The target is the addiction module toxin RelE from the Parcubacteria group: MLTLDLGKQADRFIQKLPQKHAAQIMRKLLELQTNPYPPDHKLLRGFSYLYSRVDSGEYRIVYMVKSPLIIVRIVGKRNDNEVYKRLKRMDG

The starting binder is an antibody Fv: VH: EVQLQQSGAELVKPGASVKLSCTSSGFRKYKTYFQWVKQRPEEGLEWIGRILPGIGETKYDPKFQGKATITVDTSSNTAYLQLNSLTSEDTALYYCTRSDVFNPGDGAYWGQGTLVTVSA VL: DIQMTQSPASLSASVGETVTITCRASGNIGNQLSWFQQKQGKSPQLLVYSASNLQDGVPSRFSGSGSGTQYSLKINSLQPEDFGTYYCQHLYGPPYTFGGGTKLEIK

Structure prediction before any mutation:
């Protein structure tokens, strides 16, 4: 089971959600600790680091795997290009 | 600094129930879990169970299934341990602890313990 | 469920000596193991997490090691304040069982 680092942006985003949506994302994060590459994951192109994404309902989780660590960089809405703009500012 | 304040000592009769409390300094419910640990006099530590406040999930050692119930009230930052059908084997010091949800061993913080004495 | 076997159950040593306490897990716990020190009348305190990471404020004479099913806590150059009871706990998955403890006494 991987150790999960929930980044500050992701933590703050989840705190603002209705409890049902926050719980849904939390369950997805726990699942990633045992299977970091589920069938619905996608690798992201055009970044310096190797990022993956998964979706949980209307939300998108962007993370990287650095065994034994999984780092959650961003949580945002699926159809919001700000997720990728924000990720570019963090990439490096 | 994380601070955990447990409720006071309990003197109870066999067959009764007791509910212990553990009030924490502020916590983020989706990053924090609570657990309870039993220590009988001059004996070692026994893990009772834990609760994840963010999703309401509990897990127990099989020895405490039916004996113990763990709950949390996030509005008051208080975790609870209820013990049912008390016997002399339940006489012990009970600790609450607080840790990170995703890294269960990392930075565990302990309360001062609550003594429960079961006496006929 | 994973069981923890801790040895020795008690140990007498003099100030300045080096001691080693061991824990064996009944299955692989992936370095998810903590060591605690408990002084009489006090709550346990974390010494080592994730098998080998020293908790902030713990003296460097303490060290943890091991992998798989075998883990050790080593205390170099024992000091008077090191006497007490030591426990391991695995955190691989519930139940998070403890070892039976090691009482470290002054010789």

Binder residues carry the prefix HC (heavy chain) or LC (light chain) and are numbered sequentially along each chain; residues without a prefix belong to the target. All structures and outcomes described here are computed predictions, and none has been measured.

The site combines helical residues between D11 and Q33, strand residues T3, L4 and L6, and nearby loops. In the starting model, HC F102 lies against L4, M26, L29, L30 and Q33, while HC N103 touches T3 and hydrogen-bonds to the L4 backbone. HC Y30 meets A22 and M26, and HC I55 meets A23 and R27. HC R28 forms a salt bridge with D11, and HC K31 rests against L6 and D11.

The first variant, HC K29D in CDR-H1, is predicted to strengthen binding. The lysine only grazes Q19, whereas the aspartate hydrogen-bonds to Q15, despite lying near the like charge of D11. HC Y30 gains a hydrogen bond to D11 and contact with Q15. In exchange, the HC R28 salt bridge, the HC K31 contact with D11 and a backbone hydrogen bond from HC F102 to Q33 are lost. The benefit may come from this resettling of the loop more than from any one bond. The variant becomes the current lead.

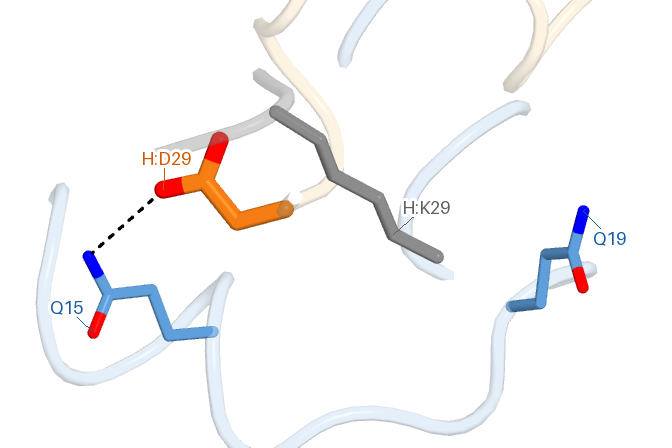
HC K29D beside Q15 and Q19, with the old side chain in gray, the new one in orange and target residues in blue. Dashes in these pictures mark polar contacts in a single prediction; only those that persist from model to model count as bonds in the text.

Combining HC G54W in CDR-H2 with HC V101Y in CDR-H3 is predicted to boost binding. The tryptophan covers Q19 and A22, where glycine hardly reaches the target. The tyrosine keeps the valine's contact with M26, extends to L30 and hydrogen-bonds to Q33, while HC F102 gives up L29 and L30. HC K31 also regains D11. Both larger side chains plausibly fill open space along the helix, though their contributions cannot be separated. Both are carried forward.

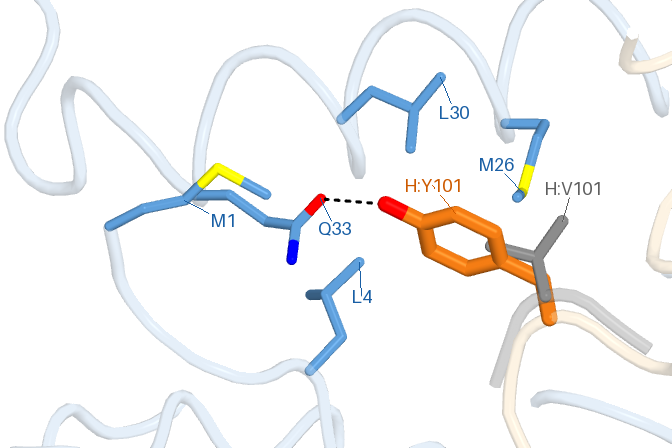
HC V101Y with target residues M1, L4, M26, L30 and Q33.

HC F27V in CDR-H1 leaves predicted binding about the same. The phenylalanine only brushes Q15 and the valine makes no consistent contact, which suggests that the ring contributes little to the interface. The current lead is unchanged.

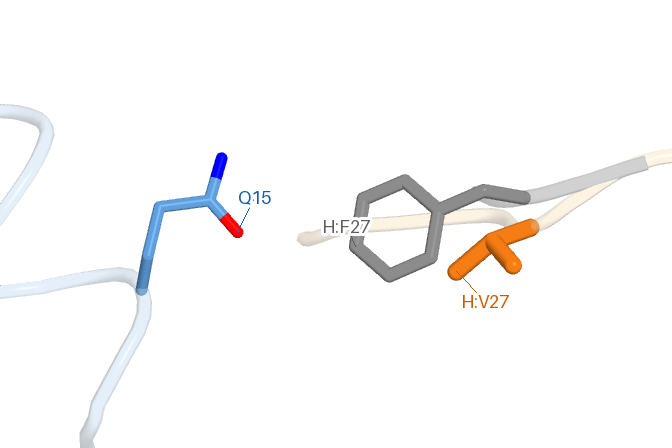
HC F27V shown with target residue Q15.

A variant carrying HC Y30F and, in CDR-L3, LC Y92V is predicted to bind worse. Without the hydroxyl, HC F30 cannot hydrogen-bond to D11; its ring stays against L6, I14 and Q15 but leaves A22 and M26. LC V92 loses the tyrosine's hydrogen bond to the M1 backbone, and the bond from HC D29 to Q15 also disappears. These lost polar contacts are a likely cause, but either substitution could be responsible, and neither is kept.

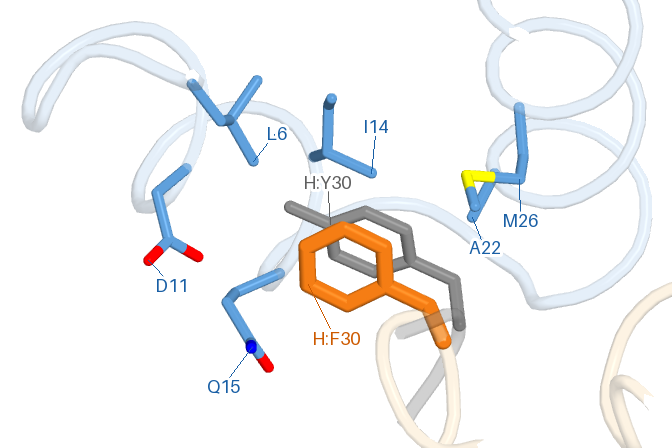
HC Y30F among target residues L6, D11, I14, Q15, A22 and M26.

With LC Y92W, predicted binding is essentially unchanged. The tryptophan rests against M1 instead of hydrogen-bonding to its backbone, so that bond appears replaceable by contact from a larger ring. The current lead retains tyrosine.

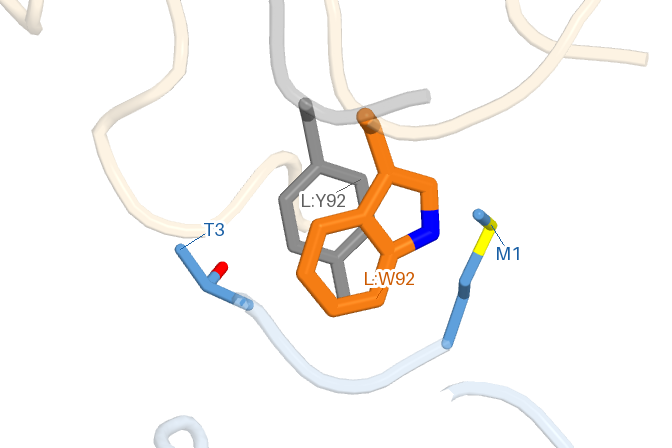
LC Y92W beside target residues M1 and T3.

Together, HC Y30N and HC F102N are predicted to weaken binding sharply. In the current lead, HC Y30 contacts L6, I14, Q15, A22 and M26 and bonds to D11, while HC F102 sits against L4, L6 and M26. The variant cannot be placed reliably on the target, so its contacts are unknown. Small polar amides presumably cannot cover the largely nonpolar surface that the rings occupy. The pair is discarded.

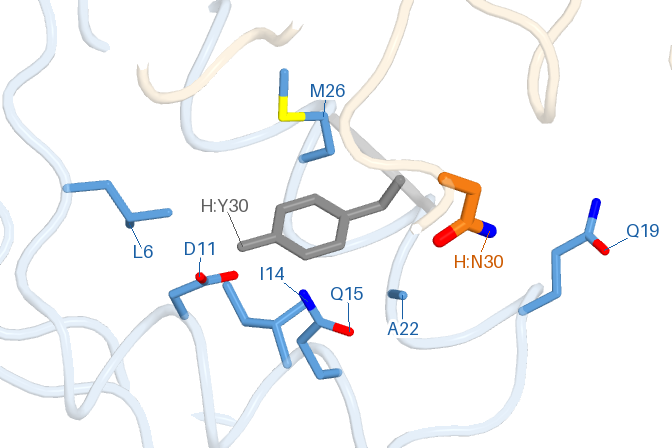
HC Y30N, with the variant overlaid on the current lead's pose, near L6, D11, I14, Q15, Q19, A22 and M26.

HC F102Y in CDR-H3 is predicted to diminish binding greatly. The tyrosine still meets L4, L6 and M26, and the only loss elsewhere is the HC K31 contact with D11, so the contacts do not account for so large an effect. One possibility is that the added hydroxyl enters a hydrophobic pocket, shedding water without finding a hydrogen-bond partner. Phenylalanine stays.

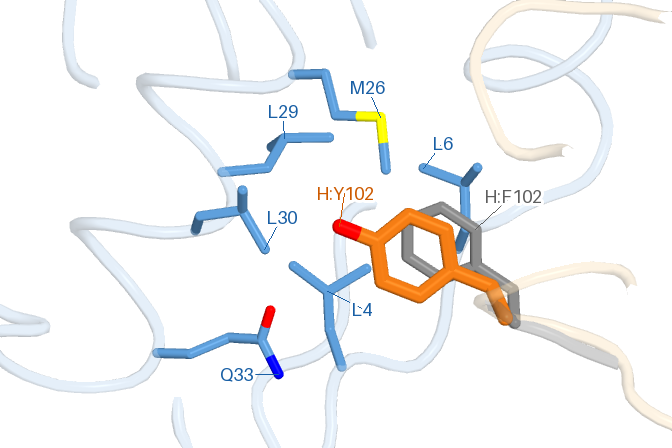
HC F102Y with target residues L4, L6, M26, L29, L30 and Q33.

Pairing HC I55V in CDR-H2 with LC P94Y in CDR-L3 is predicted to strengthen binding. The valine gives up A23, keeps M26 and R27, and adds a hydrogen bond from its backbone to R27. Nearby, HC L52 now reaches M26 and L30. LC Y94, like the proline before it, only skims M1. The shorter valine may let CDR-H2 settle closer to the helix, although neither substitution is tested alone. Both enter the current lead.

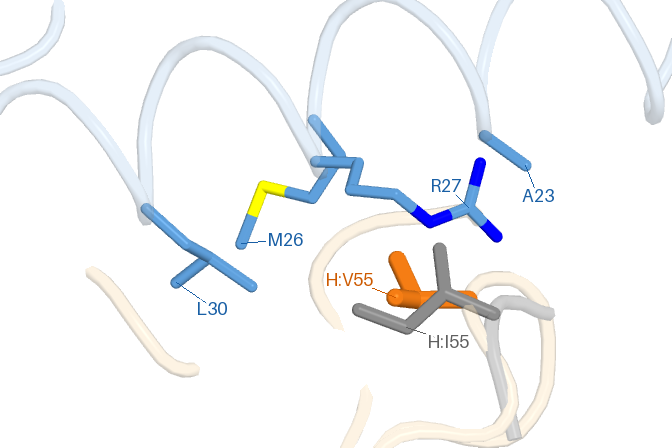
HC I55V beside target residues A23, M26, R27 and L30.

On its own, HC Y30N is predicted to bind far worse. No reliable arrangement of the complex emerges, so nothing can be said of the asparagine's contacts. Replacing the tyrosine is thus enough for a large loss even with HC F102 intact, probably because asparagine is too short to bond to D11 while also covering the surface around I14 and M26. The current lead keeps HC Y30.

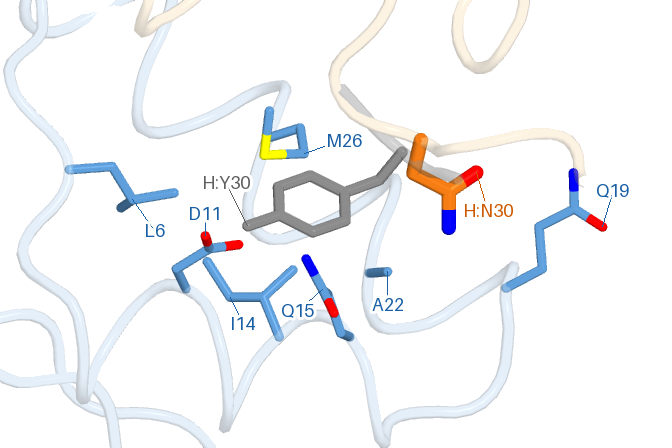
HC Y30N shown with target residues L6, D11, I14, Q15, Q19, A22 and M26.

The combination of HC Y33V, HC W54I and LC G30F is predicted to boost binding. HC I54 keeps the tryptophan's contacts with Q19 and A22 and adds A23 and M26, suggesting that a branched aliphatic side chain fits this helical face well. In CDR-L1, LC F30 reaches P68, where glycine has no lasting contact. LC Y92 also meets P68, and LC Q32 hydrogen-bonds to T3. Neither HC Y33 nor HC V33 engages the target steadily. Elsewhere, HC V55 gains A23, HC Y30 loses L6 and A22, and HC L52 loses M26. The gain may reflect the helix fit, the wider light-chain footprint or both, and all three substitutions are carried forward.

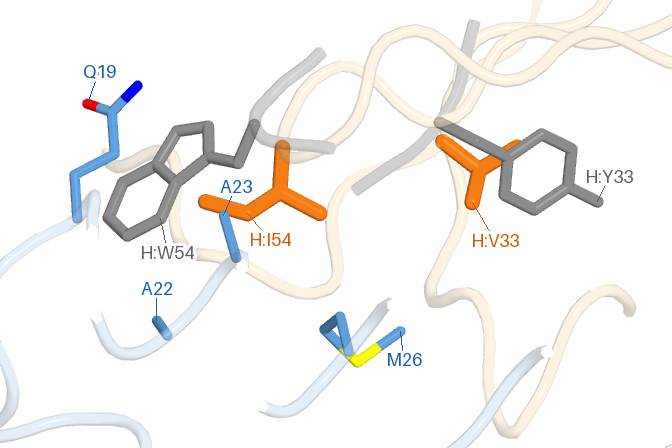
HC W54I and HC Y33V with target residues Q19, A22, A23 and M26.

HC V55D is predicted to weaken binding. Valine lies against A23 and R27, whereas aspartate keeps only R27 and forms no salt bridge with it, despite the opposite charge. The position seems to favor nonpolar contact, as both isoleucine and valine provide, over a carboxylate that is costly to remove from water. Valine is retained.

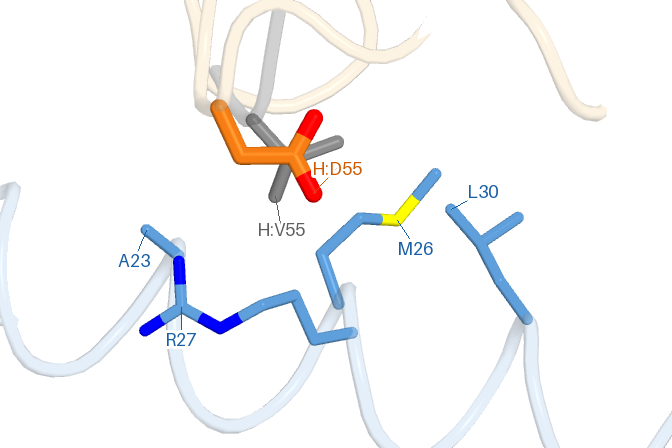
HC V55D near target residues A23, M26, R27 and L30.

The LC Y94H variant is predicted to bind about as well as the current lead. The tyrosine by now rests against M1, which the histidine only grazes. Meanwhile, M26 loses contact with HC Y30 and gains it with HC L52 and HC V55. Close contact with M1 appears to matter little, and the substitution is not adopted.

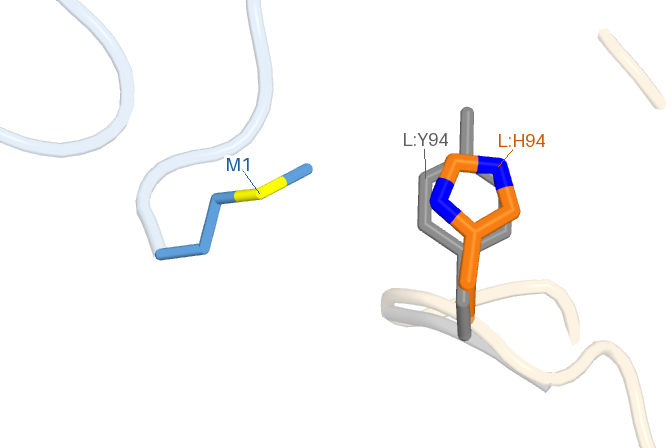
LC Y94H beside target residue M1.

HC K31R in CDR-H1 has no appreciable effect on predicted binding. Arginine reproduces both the lysine's contact with D11 and its salt bridge, so either positive side chain seems to suit this acidic residue. The current lead keeps lysine.

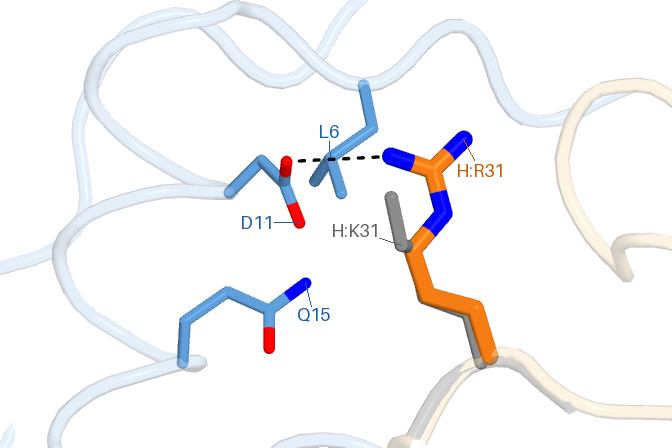
HC K31R with target residues L6, D11 and Q15.

Introducing HC D29N, HC L52I and LC Q32F together leaves predicted binding about level. HC N29 loses the aspartate's hydrogen bond and contact with Q15. HC I52 keeps L30 and adds M26, while LC F32 trades the hydrogen bond to T3 for ring contact with T3 and L69. Either the lost bonds are worth little or the added nonpolar contact offsets them. None of the three is carried forward.

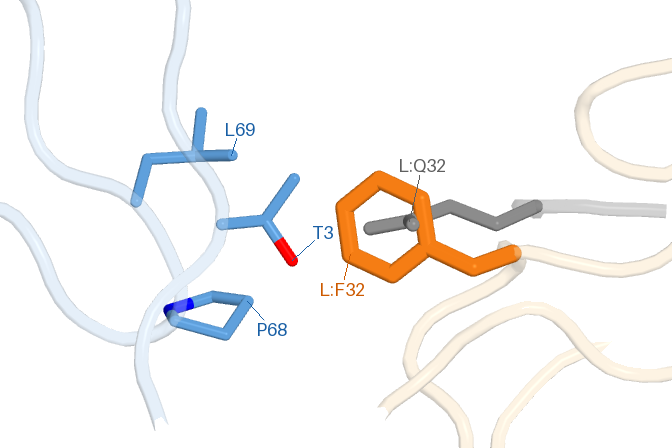
LC Q32F near target residues T3, P68 and L69.

HC Y30K, HC Y101L and LC Y92H are jointly predicted to diminish binding severely. The lysine contacts I14, Q15 and A22 and hydrogen-bonds to the backbone of Q15 and L17, but lacks the tyrosine's links to D11 and M26. HC L101 loses the bond to Q33 and scarcely reaches M26 and L30, and LC H92 only brushes M1, T3 and P68. The HC D29 bond to Q15 is lost as well. Contact thins in several places at once, so the loss cannot be assigned to one position. The current lead stands.

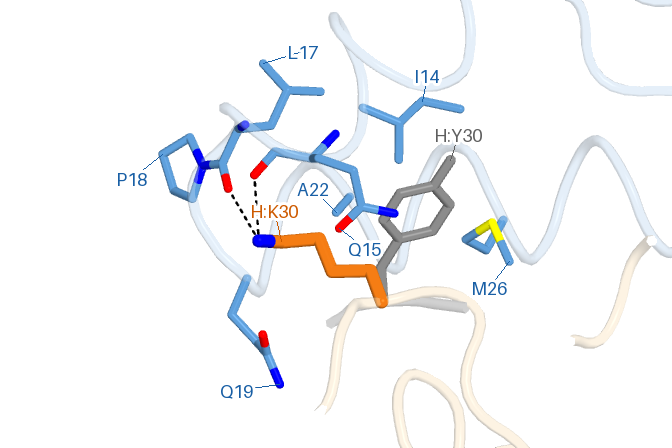
HC Y30K among target residues I14, Q15, L17, P18, Q19, A22 and M26.

With HC Y30N and HC I54V, the Fv is predicted to bind much worse. The asparagine touches A22 and hydrogen-bonds to the backbone of I14 and L17, but reaches neither D11 nor M26. HC V54 keeps A22, A23 and M26 and loses Q19. HC D29 also loses its bond to Q15, and HC Y101 its contact with M26. Because HC Y30N alone causes a large loss in an earlier lead, it is the likelier cause here. The variant is set aside.

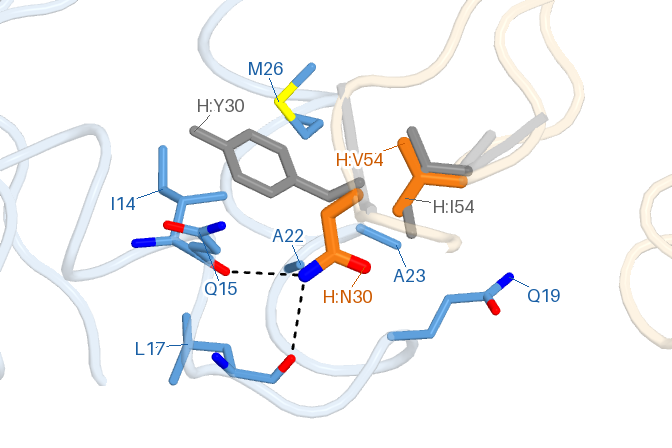
HC Y30N and HC I54V with target residues I14, Q15, L17, Q19, A22, A23 and M26.

The best design overall carries HC K29D, HC Y33V, HC G54I, HC I55V, HC V101Y, LC G30F and LC P94Y. It is predicted to bind far better than the starting Fv, and its interface is modelled with confidence.

Its sequence is: VH: EVQLQQSGAELVKPGASVKLSCTSSGFRDYKTVFQWVKQRPEEGLEWIGRILPIVGETKYDPKFQGKATITVDTSSNTAYLQLNSLTSEDTALYYCTRSDYFNPGDGAYWGQGTLVTVSA VL: DIQMTQSPASLSASVGETVTITCRASGNIFNQLSWFQQKQGKSPQLLVYSASNLQDGVPSRFSGSGSGTQYSLKINSLQPEDFGTYYCQHLYGYPYTFGGGTKLEIK

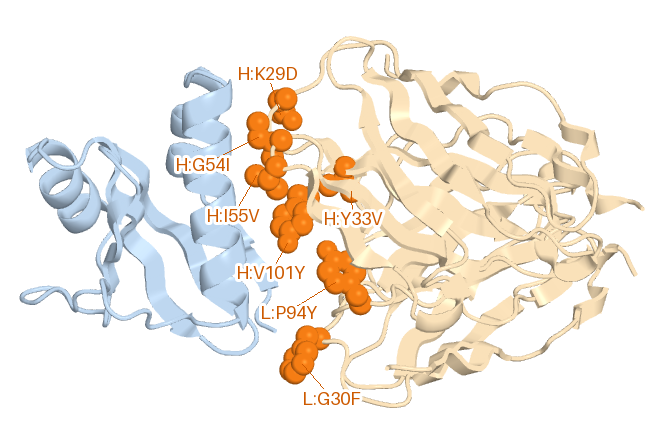
The whole final complex, with the target in pale blue, the binder in pale orange and side chains that differ from the start as orange spheres.

Against this target, the predictions most clearly favor two aromatic anchors. HC Y30 lays its ring against I14, Q15 and M26 and hydrogen-bonds to D11, while HC F102 presents a wholly nonpolar ring to L4, L6 and M26. Around them, the favored design covers the helix from Q19 to L30 with the aliphatic side chains of HC L52, HC I54 and HC V55. It also reaches M26, L30 and Q33 with HC Y101, and P68 with the rings of LC F30 and LC Y92, although most support for these surrounding positions comes from combined substitutions. At the polar edge, either lysine or arginine at HC 31 pairs with D11, and aspartate is preferred to lysine at HC 29. HC 27 and LC 94 appear more tolerant.

The predictions argue against replacing HC Y30, especially with a short polar residue, against adding even a hydroxyl to HC F102, and against placing a negative charge at HC 55 merely because R27 is close by.